The binder covers a surface of beta strands and an adjoining loop on its target, a Phage-Barnase-EndoU-ColicinE5/D-RelE like nuclease 4 domain-containing protein from Bacillales.

Target sequence: MLYSATIGAGQRKELIRMRALASHRCIEIKHEINRTEKRIIETSFDMILYEDAISVKNDRFHLNNVFDISYRKNGDKEAIGFLYLHTDSGVRTFYIREEPRSFVDTYMKVKSERRDNSDR

The starting design is a helical minibinder of 84 residues: DVLSLFAALFGSRKKAEEFLKEIRKLKNGQERIKYAREFMKKYGPVNFEAFRNIFREAKKLNSKDRRIAIEGHNAVQVVLMEMQ

A model of the two together, with the target as the first chain:
Amino acid sequence: MLYSATIGAGQRKELIRMRALASHRCIEIKHEINRTEKRIIETSFDMILYEDAISVKNDRFHLNNVFDISYRKNGDKEAIGFLYLHTDSGVRTFYIREEPRSFVDTYMKVKSERRDNSDR
Amino acid sequence: DVLSLFAALFGSRKKAEEFLKEIRKLKNGQERIKYAREFMKKYGPVNFEAFRNIFREAKKLNSKDRRIAIEGHNAVQVVLMEMQ
């Protein structure tokens, strides 16, 4: 039998804010050179959109500080594209292999909803 | 003021006026990047010291001018990263 903790109104709000609304796979490319060959190592991580922030690797960007998201990706799935977070402290760039259309669309909806709620 | 920041960046008040006029009209970051790419292809490299200082100096601007400075800087930053 699992123990269930009591959840108050403040904890419920925090749990809702922690809910992933969208995600997109990003990649990291690393070159390793050994005695006889050069290798390209690709690893991946997820950019995750929450109600109030975007989380990616060890970074978290509060949505109030993210002005826009744009990207550059052609139709070639083997070509590396770029996703740009436009923040109040500069652009953060992430490598992608797939067009992040769904992620960006969800971001735009969330930003629009936040604007409506904060105009009061 | 925001014009002075971009005059230092592009080396000309005329270039800065042209750039900022268009940045103000464009709708989003993607369009601003597209414009900045063409602008920098036409006029050549930017002053890197001025570029590195824009955010620090932009904090001294009113919120409207700061937003324009940040959006212009961000477009230039993407173009610079693409050139590497």

Binder helix 3 lies against target Asp68, Ser70 and His86, helix 4 meets the loop around target Ser89, and helix 5 runs from target Phe67 past Val91 to Tyr84 and Arg72. All structures and binding outcomes here are computed, and none is measured. Each trial makes one edit to the running best and is compared with it.

The first trial, Tyr43Asn, replaces a helix 3 tyrosine that has no stable contact with the target. Predicted binding is essentially unchanged. Asparagine makes no lasting contact either, which probably explains the indifference, and the starting design remains the running best.

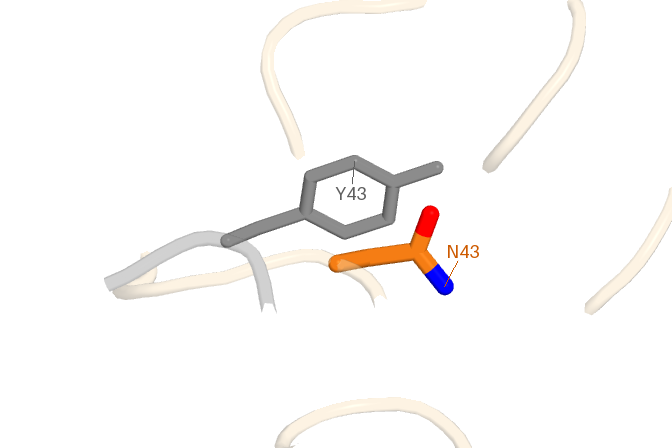
Tyr43Asn, with the old side chain in gray and the new in orange; target residues, blue in close-ups, are too distant to appear. In every panel, a dashed line is a polar contact in that particular model; the text counts only contacts that most of the models share.

Phe48Glu puts an acid in place of a helix 4 ring that also lacks a regular target partner. The predicted effect is positive, and Glu48 is carried forward. The glutamate does not engage the target, so the contacts leave this gain unexplained.

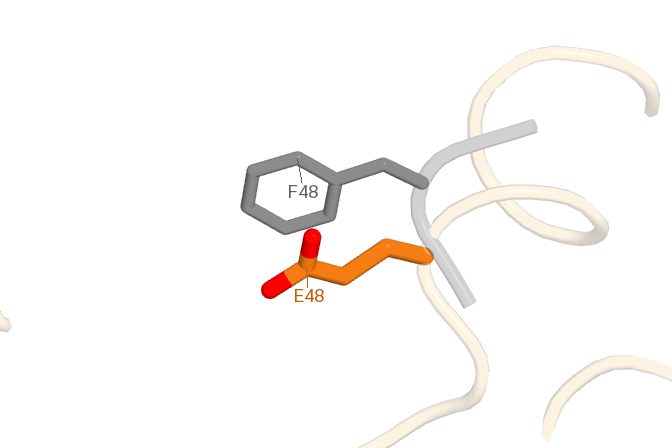
Phe48Glu, with no target residue near enough to be drawn.

Further along helix 4, Phe55Arg replaces a ring resting against the target loop of Asp88, Ser89 and Gly90. The variant is predicted to bind more weakly. Arginine touches Ser89 and hydrogen bonds to its backbone, but leaves the other two residues. A long, charged side chain may suit this spot poorly, with the hydrogen bond failing to repay the cost of shedding water.

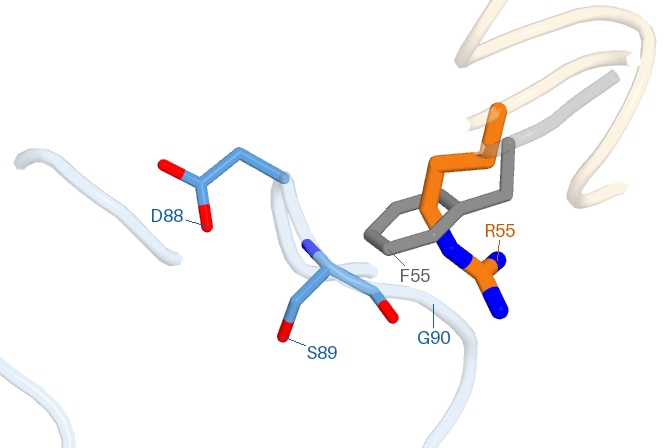
Phe55Arg beside target Asp88, Ser89 and Gly90.

Phe55Leu exchanges the same ring, on the same loop, for a smaller aliphatic group. The modelled interface improves greatly, and Leu55 joins the running best. Leucine contacts only Ser89, so the benefit may lie in an easier nonpolar fit. Elsewhere, binder Glu82 stops packing against target Arg72, and binder Arg67 no longer sits near the like charge of target Arg115. That repulsion also disappears with Phe55Arg, so its relief is unlikely to be the whole explanation.

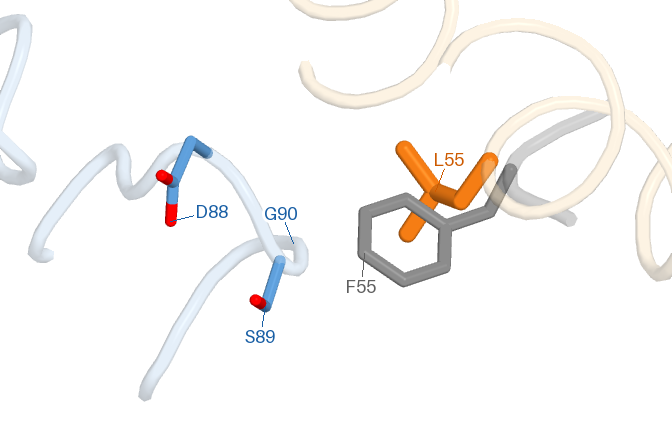
Phe55Leu beside target Asp88, Ser89 and Gly90.

In helix 3, Gln30Ile alters a glutamine that lies against target Ser70 and hydrogen bonds to the backbone of Tyr71. It underperforms by a wide margin in silico. Isoleucine keeps the Ser70 contact, but its side chain cannot form the hydrogen bond, a likely source of the loss.

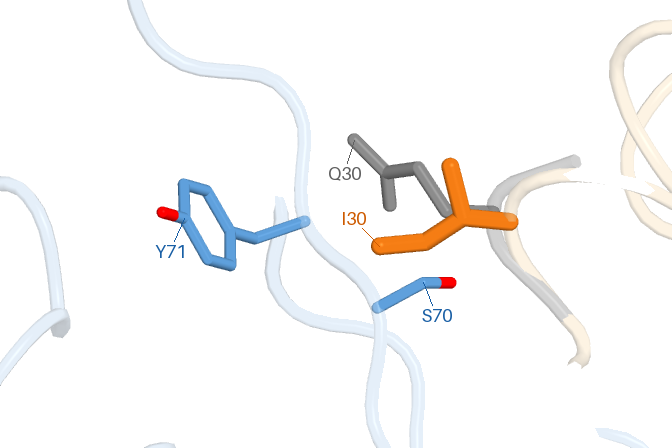
Gln30Ile with target Ser70 and Tyr71.

Gln30Leu offers target Ser70 and Tyr71 a differently branched replacement for that glutamine. The predicted effect is negative, and Gln30 stays. Leucine only grazes target Asp68 and Ser70, again without the hydrogen bond. Together, the two variants suggest that the polar amide supplies something hydrocarbon of similar size cannot.

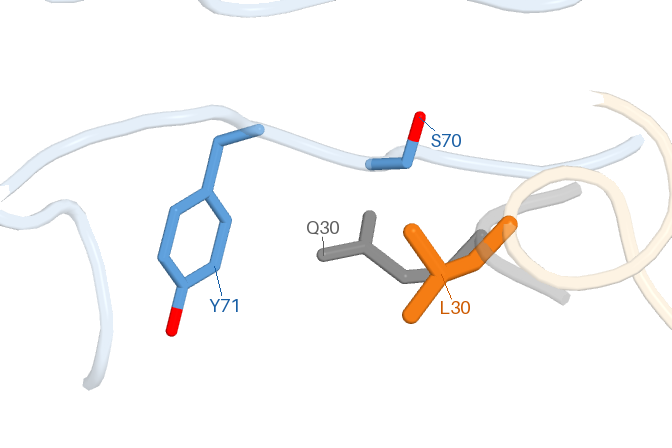
Gln30Leu with target Ser70 and Tyr71.

Gln77Phe changes a helix 5 residue that both leans on target Val91 and hydrogen bonds to its backbone. The modelled interface deteriorates sharply. The ring still meets Val91, but the bond is gone, as are the contacts of binder Leu55 with target Ser89 and binder Met81 with target Tyr84. The glutamine may help hold the binder in register along the strand.

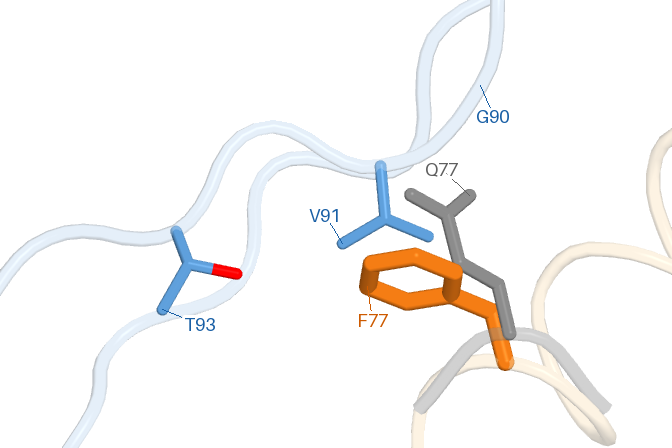
Gln77Phe near target Gly90, Val91 and Thr93.

Leu55Ala trims the side chain touching target Ser89 to a methyl group. This design is predicted to bind much more weakly, so leucine is retained. Alanine has no persistent contact with the target and is probably too short to reach it. Among the residues tried here, a medium-sized nonpolar one appears to fit the loop best.

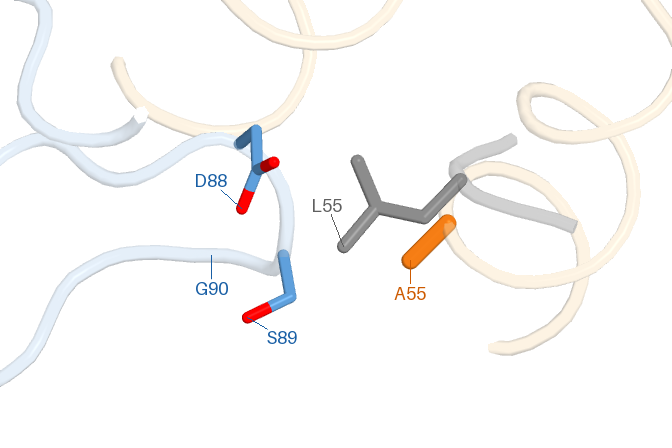
Leu55Ala beside target Asp88, Ser89 and Gly90.

Ile33Thr places a smaller, more polar residue where helix 3 presses against target His86. The predicted effect is neutral, and the edit is not kept. Threonine only brushes Ser70 and His86, while binder Asn74, Met81 and Glu82 gain packing against target His86, Val91 and Arg72, respectively. These adjustments may offset the looser local fit.

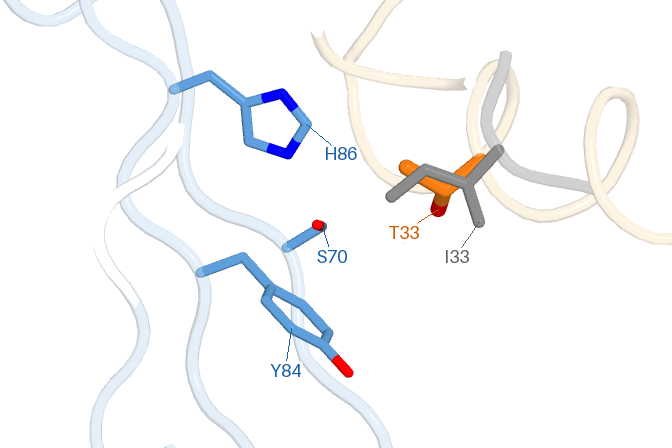
Ile33Thr with target Ser70, Tyr84 and His86.

Arg66Lys swaps one positive residue for another at a helix 5 position with no sustained target contact. The predicted effect is strongly negative. The variant cannot be placed on the target with confidence, so its contacts offer no explanation. Arginine might support the binder's own structure, though that is conjecture.

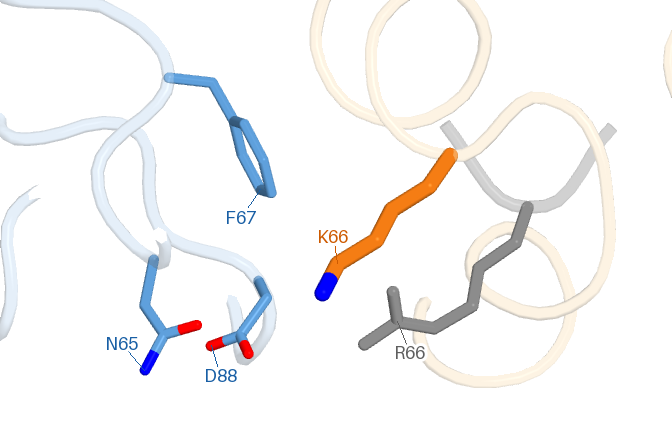
Arg66Lys with target Asn65, Phe67 and Asp88.

Gln77Arg substitutes a longer, charged hydrogen bond donor for the glutamine bonded to the backbone of target Val91. It underperforms heavily in silico. Arginine stays against Val91, and binder Glu71 gains contact with target Phe67, but the backbone bond is missing. Both replacements at position 77 lose that bond, which points to the reach and geometry of the amide as important.

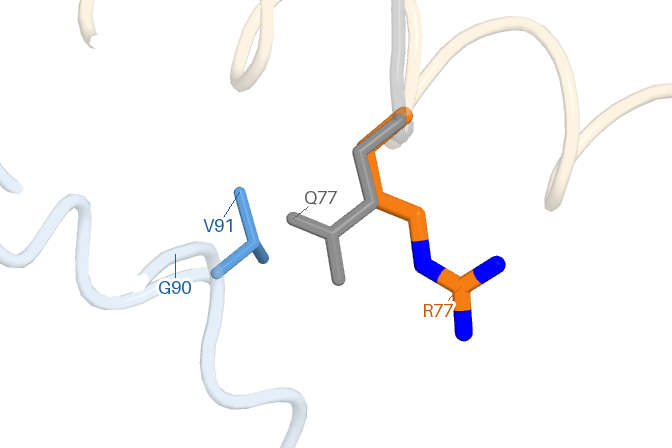
Gln77Arg near target Gly90 and Val91.

Val78Trp enlarges a helix 5 residue nestled against target Tyr84 and Val91. Much weaker binding is predicted. No reliable bound arrangement emerges, so new contacts cannot be described. Plausibly, the indole is too bulky for the space that valine fills and keeps the helix from settling on the strands.

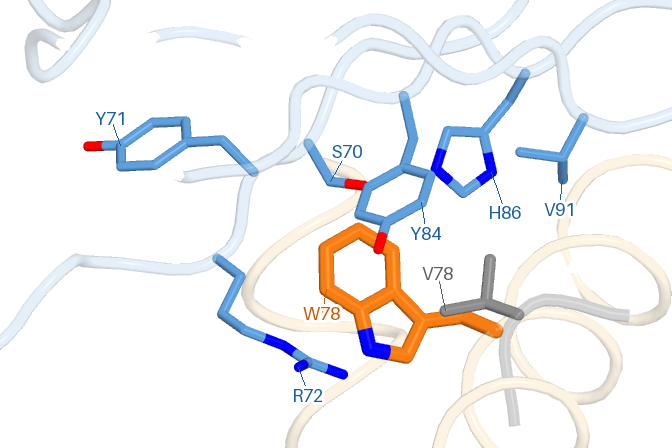
Val78Trp among target Ser70, Tyr71, Arg72, Tyr84, His86 and Val91.

Arg67Phe replaces the helix 5 arginine that lies against target Phe67, which happens to share its number. The modelled interface deteriorates markedly. The new ring still touches target Phe67, and binder Glu71 and Met81 add contacts with target Phe67 and Val91, respectively. These contacts do not account for the loss, and they show that extra packing need not mean a better prediction.

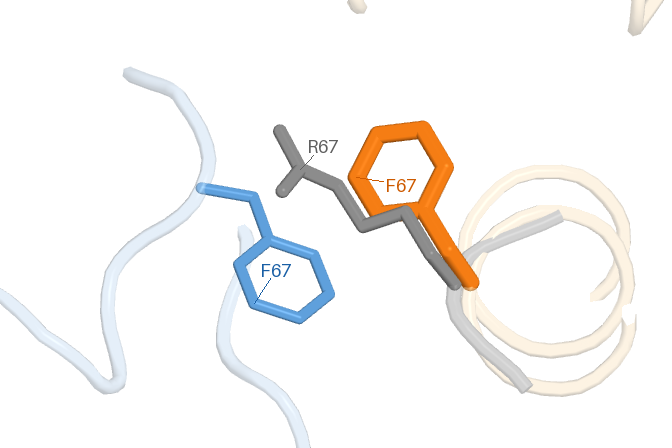
Binder edit Arg67Phe beside target Phe67.

One helical turn away, Glu71Lys reverses the charge of a residue that only skims target Phe67. Predicted binding holds about level, and Glu71 stays. Lysine settles against the ring while binder Arg67 loses its contact there, so one interaction may simply stand in for another.

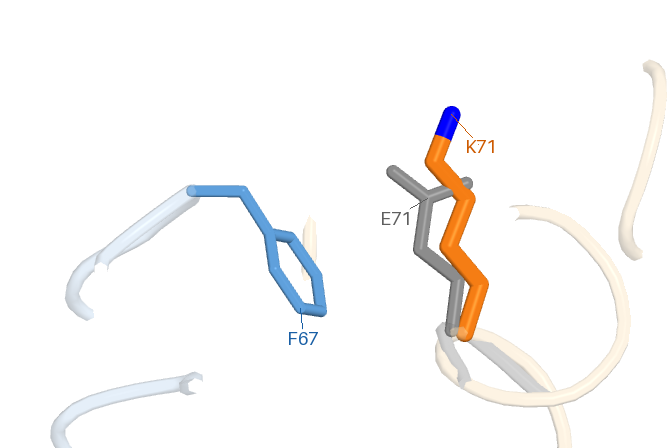
Glu71Lys beside target Phe67.

Asn28Arg lengthens a residue in the loop before helix 3, where asparagine makes only glancing contact with target Asp68. The variant is predicted to bind more tightly and becomes the running best. Arginine lies against target Asp68 and Met108 and forms a salt bridge with the aspartate. Fuller contact with Asp68 probably helps, although this trial cannot separate packing from charge.

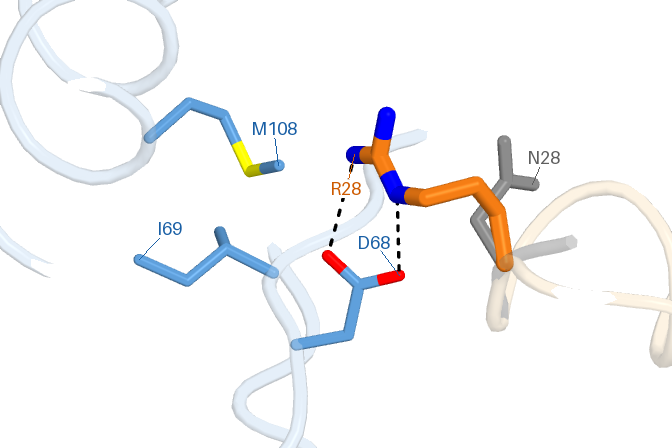
Asn28Arg with target Asp68, Ile69 and Met108.

Arg28Glu reverses the charge of the residue now paired with target Asp68 and touching Met108. It underperforms severely in silico. Glutamate has only marginal contact with Asp68, having lost both the salt bridge and the packing. Repulsion between the two carboxylates is a likely contributor.

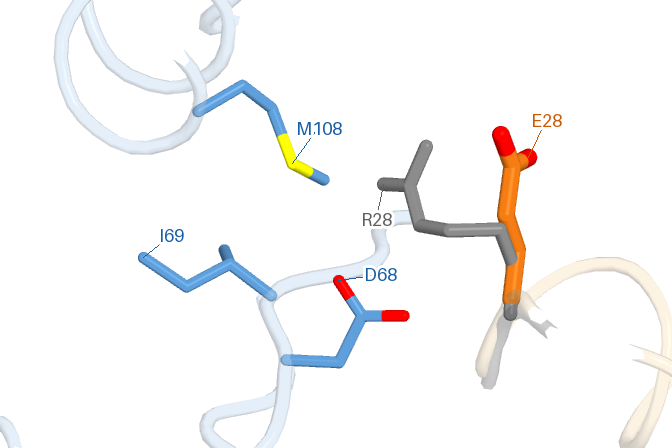
Arg28Glu with target Asp68, Ile69 and Met108.

Arg28Pro replaces that same partner of target Asp68 and Met108 with a rigid, uncharged residue. The modelled interface is about as good as before, and Arg28 is kept. Proline rests against Asp68 without a salt bridge, while binder Gln30, Asn74 and Met81 gain packing against target Tyr71, His86 and Val91, respectively. The salt bridge therefore seems dispensable when close packing, perhaps helped by a stiffer loop, can compensate.

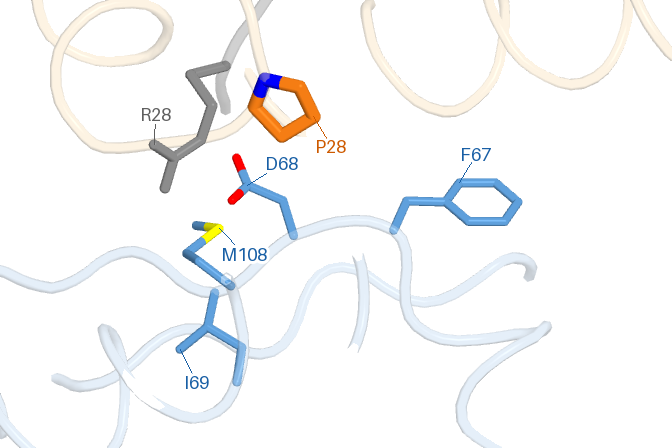
Arg28Pro with target Phe67, Asp68, Ile69 and Met108.

The best design in the series combines Asn28Arg, Phe48Glu and Phe55Leu. It is predicted to bind much more tightly than the start, and its interface is modelled with confidence.

Final sequence: DVLSLFAALFGSRKKAEEFLKEIRKLKRGQERIKYAREFMKKYGPVNEEAFRNILREAKKLNSKDRRIAIEGHNAVQVVLMEMQ

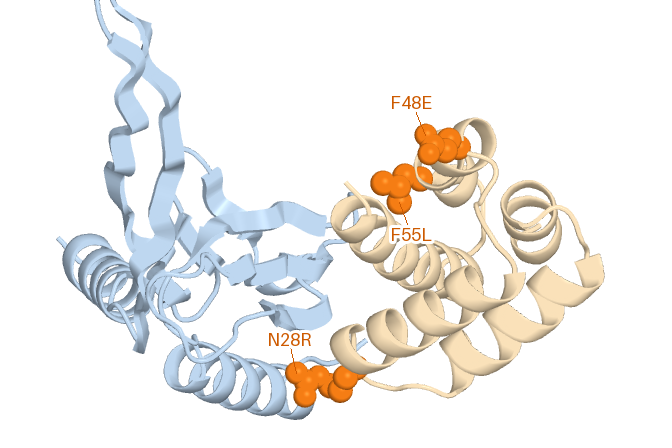
The whole final complex, with the target in pale blue, the binder in pale orange and the side chains that differ from the start as orange spheres.

The predictions favor a binder that combines polar contacts to the target's backbone with compact nonpolar packing. On binder helix 5, Gln77 bonds to the backbone of target Val91, Val78 fits against Tyr84 and Val91, and Arg67 is preferred to an aromatic ring beside target Phe67. Binder Gln30 is favored over aliphatic residues at target Ser70, although its bond to Tyr71 is not seen in every model, including the final one. Binder Gly29, Asn74 and Glu82 add polar links to target Asp68, Thr87 and Arg72, respectively, and binder Ile70 and Met81 add packing, but no trial tests these positions.

At the target's Ser89 loop, the predictions favor a medium-sized hydrophobe such as leucine at binder position 55. Beside target Asp68, they favor a residue at position 28 that makes close contact, whether arginine or proline. Binder Glu48 and Arg66 are worth keeping despite having no clear role in the contacts, while positions 33, 43 and 71 each tolerate the one substitution tried. The changes to avoid, as modelled, are an acid at 28, loss of the amide at 30 or 77, a very small or positively charged residue at 55, and a bulky ring at 67 or 78.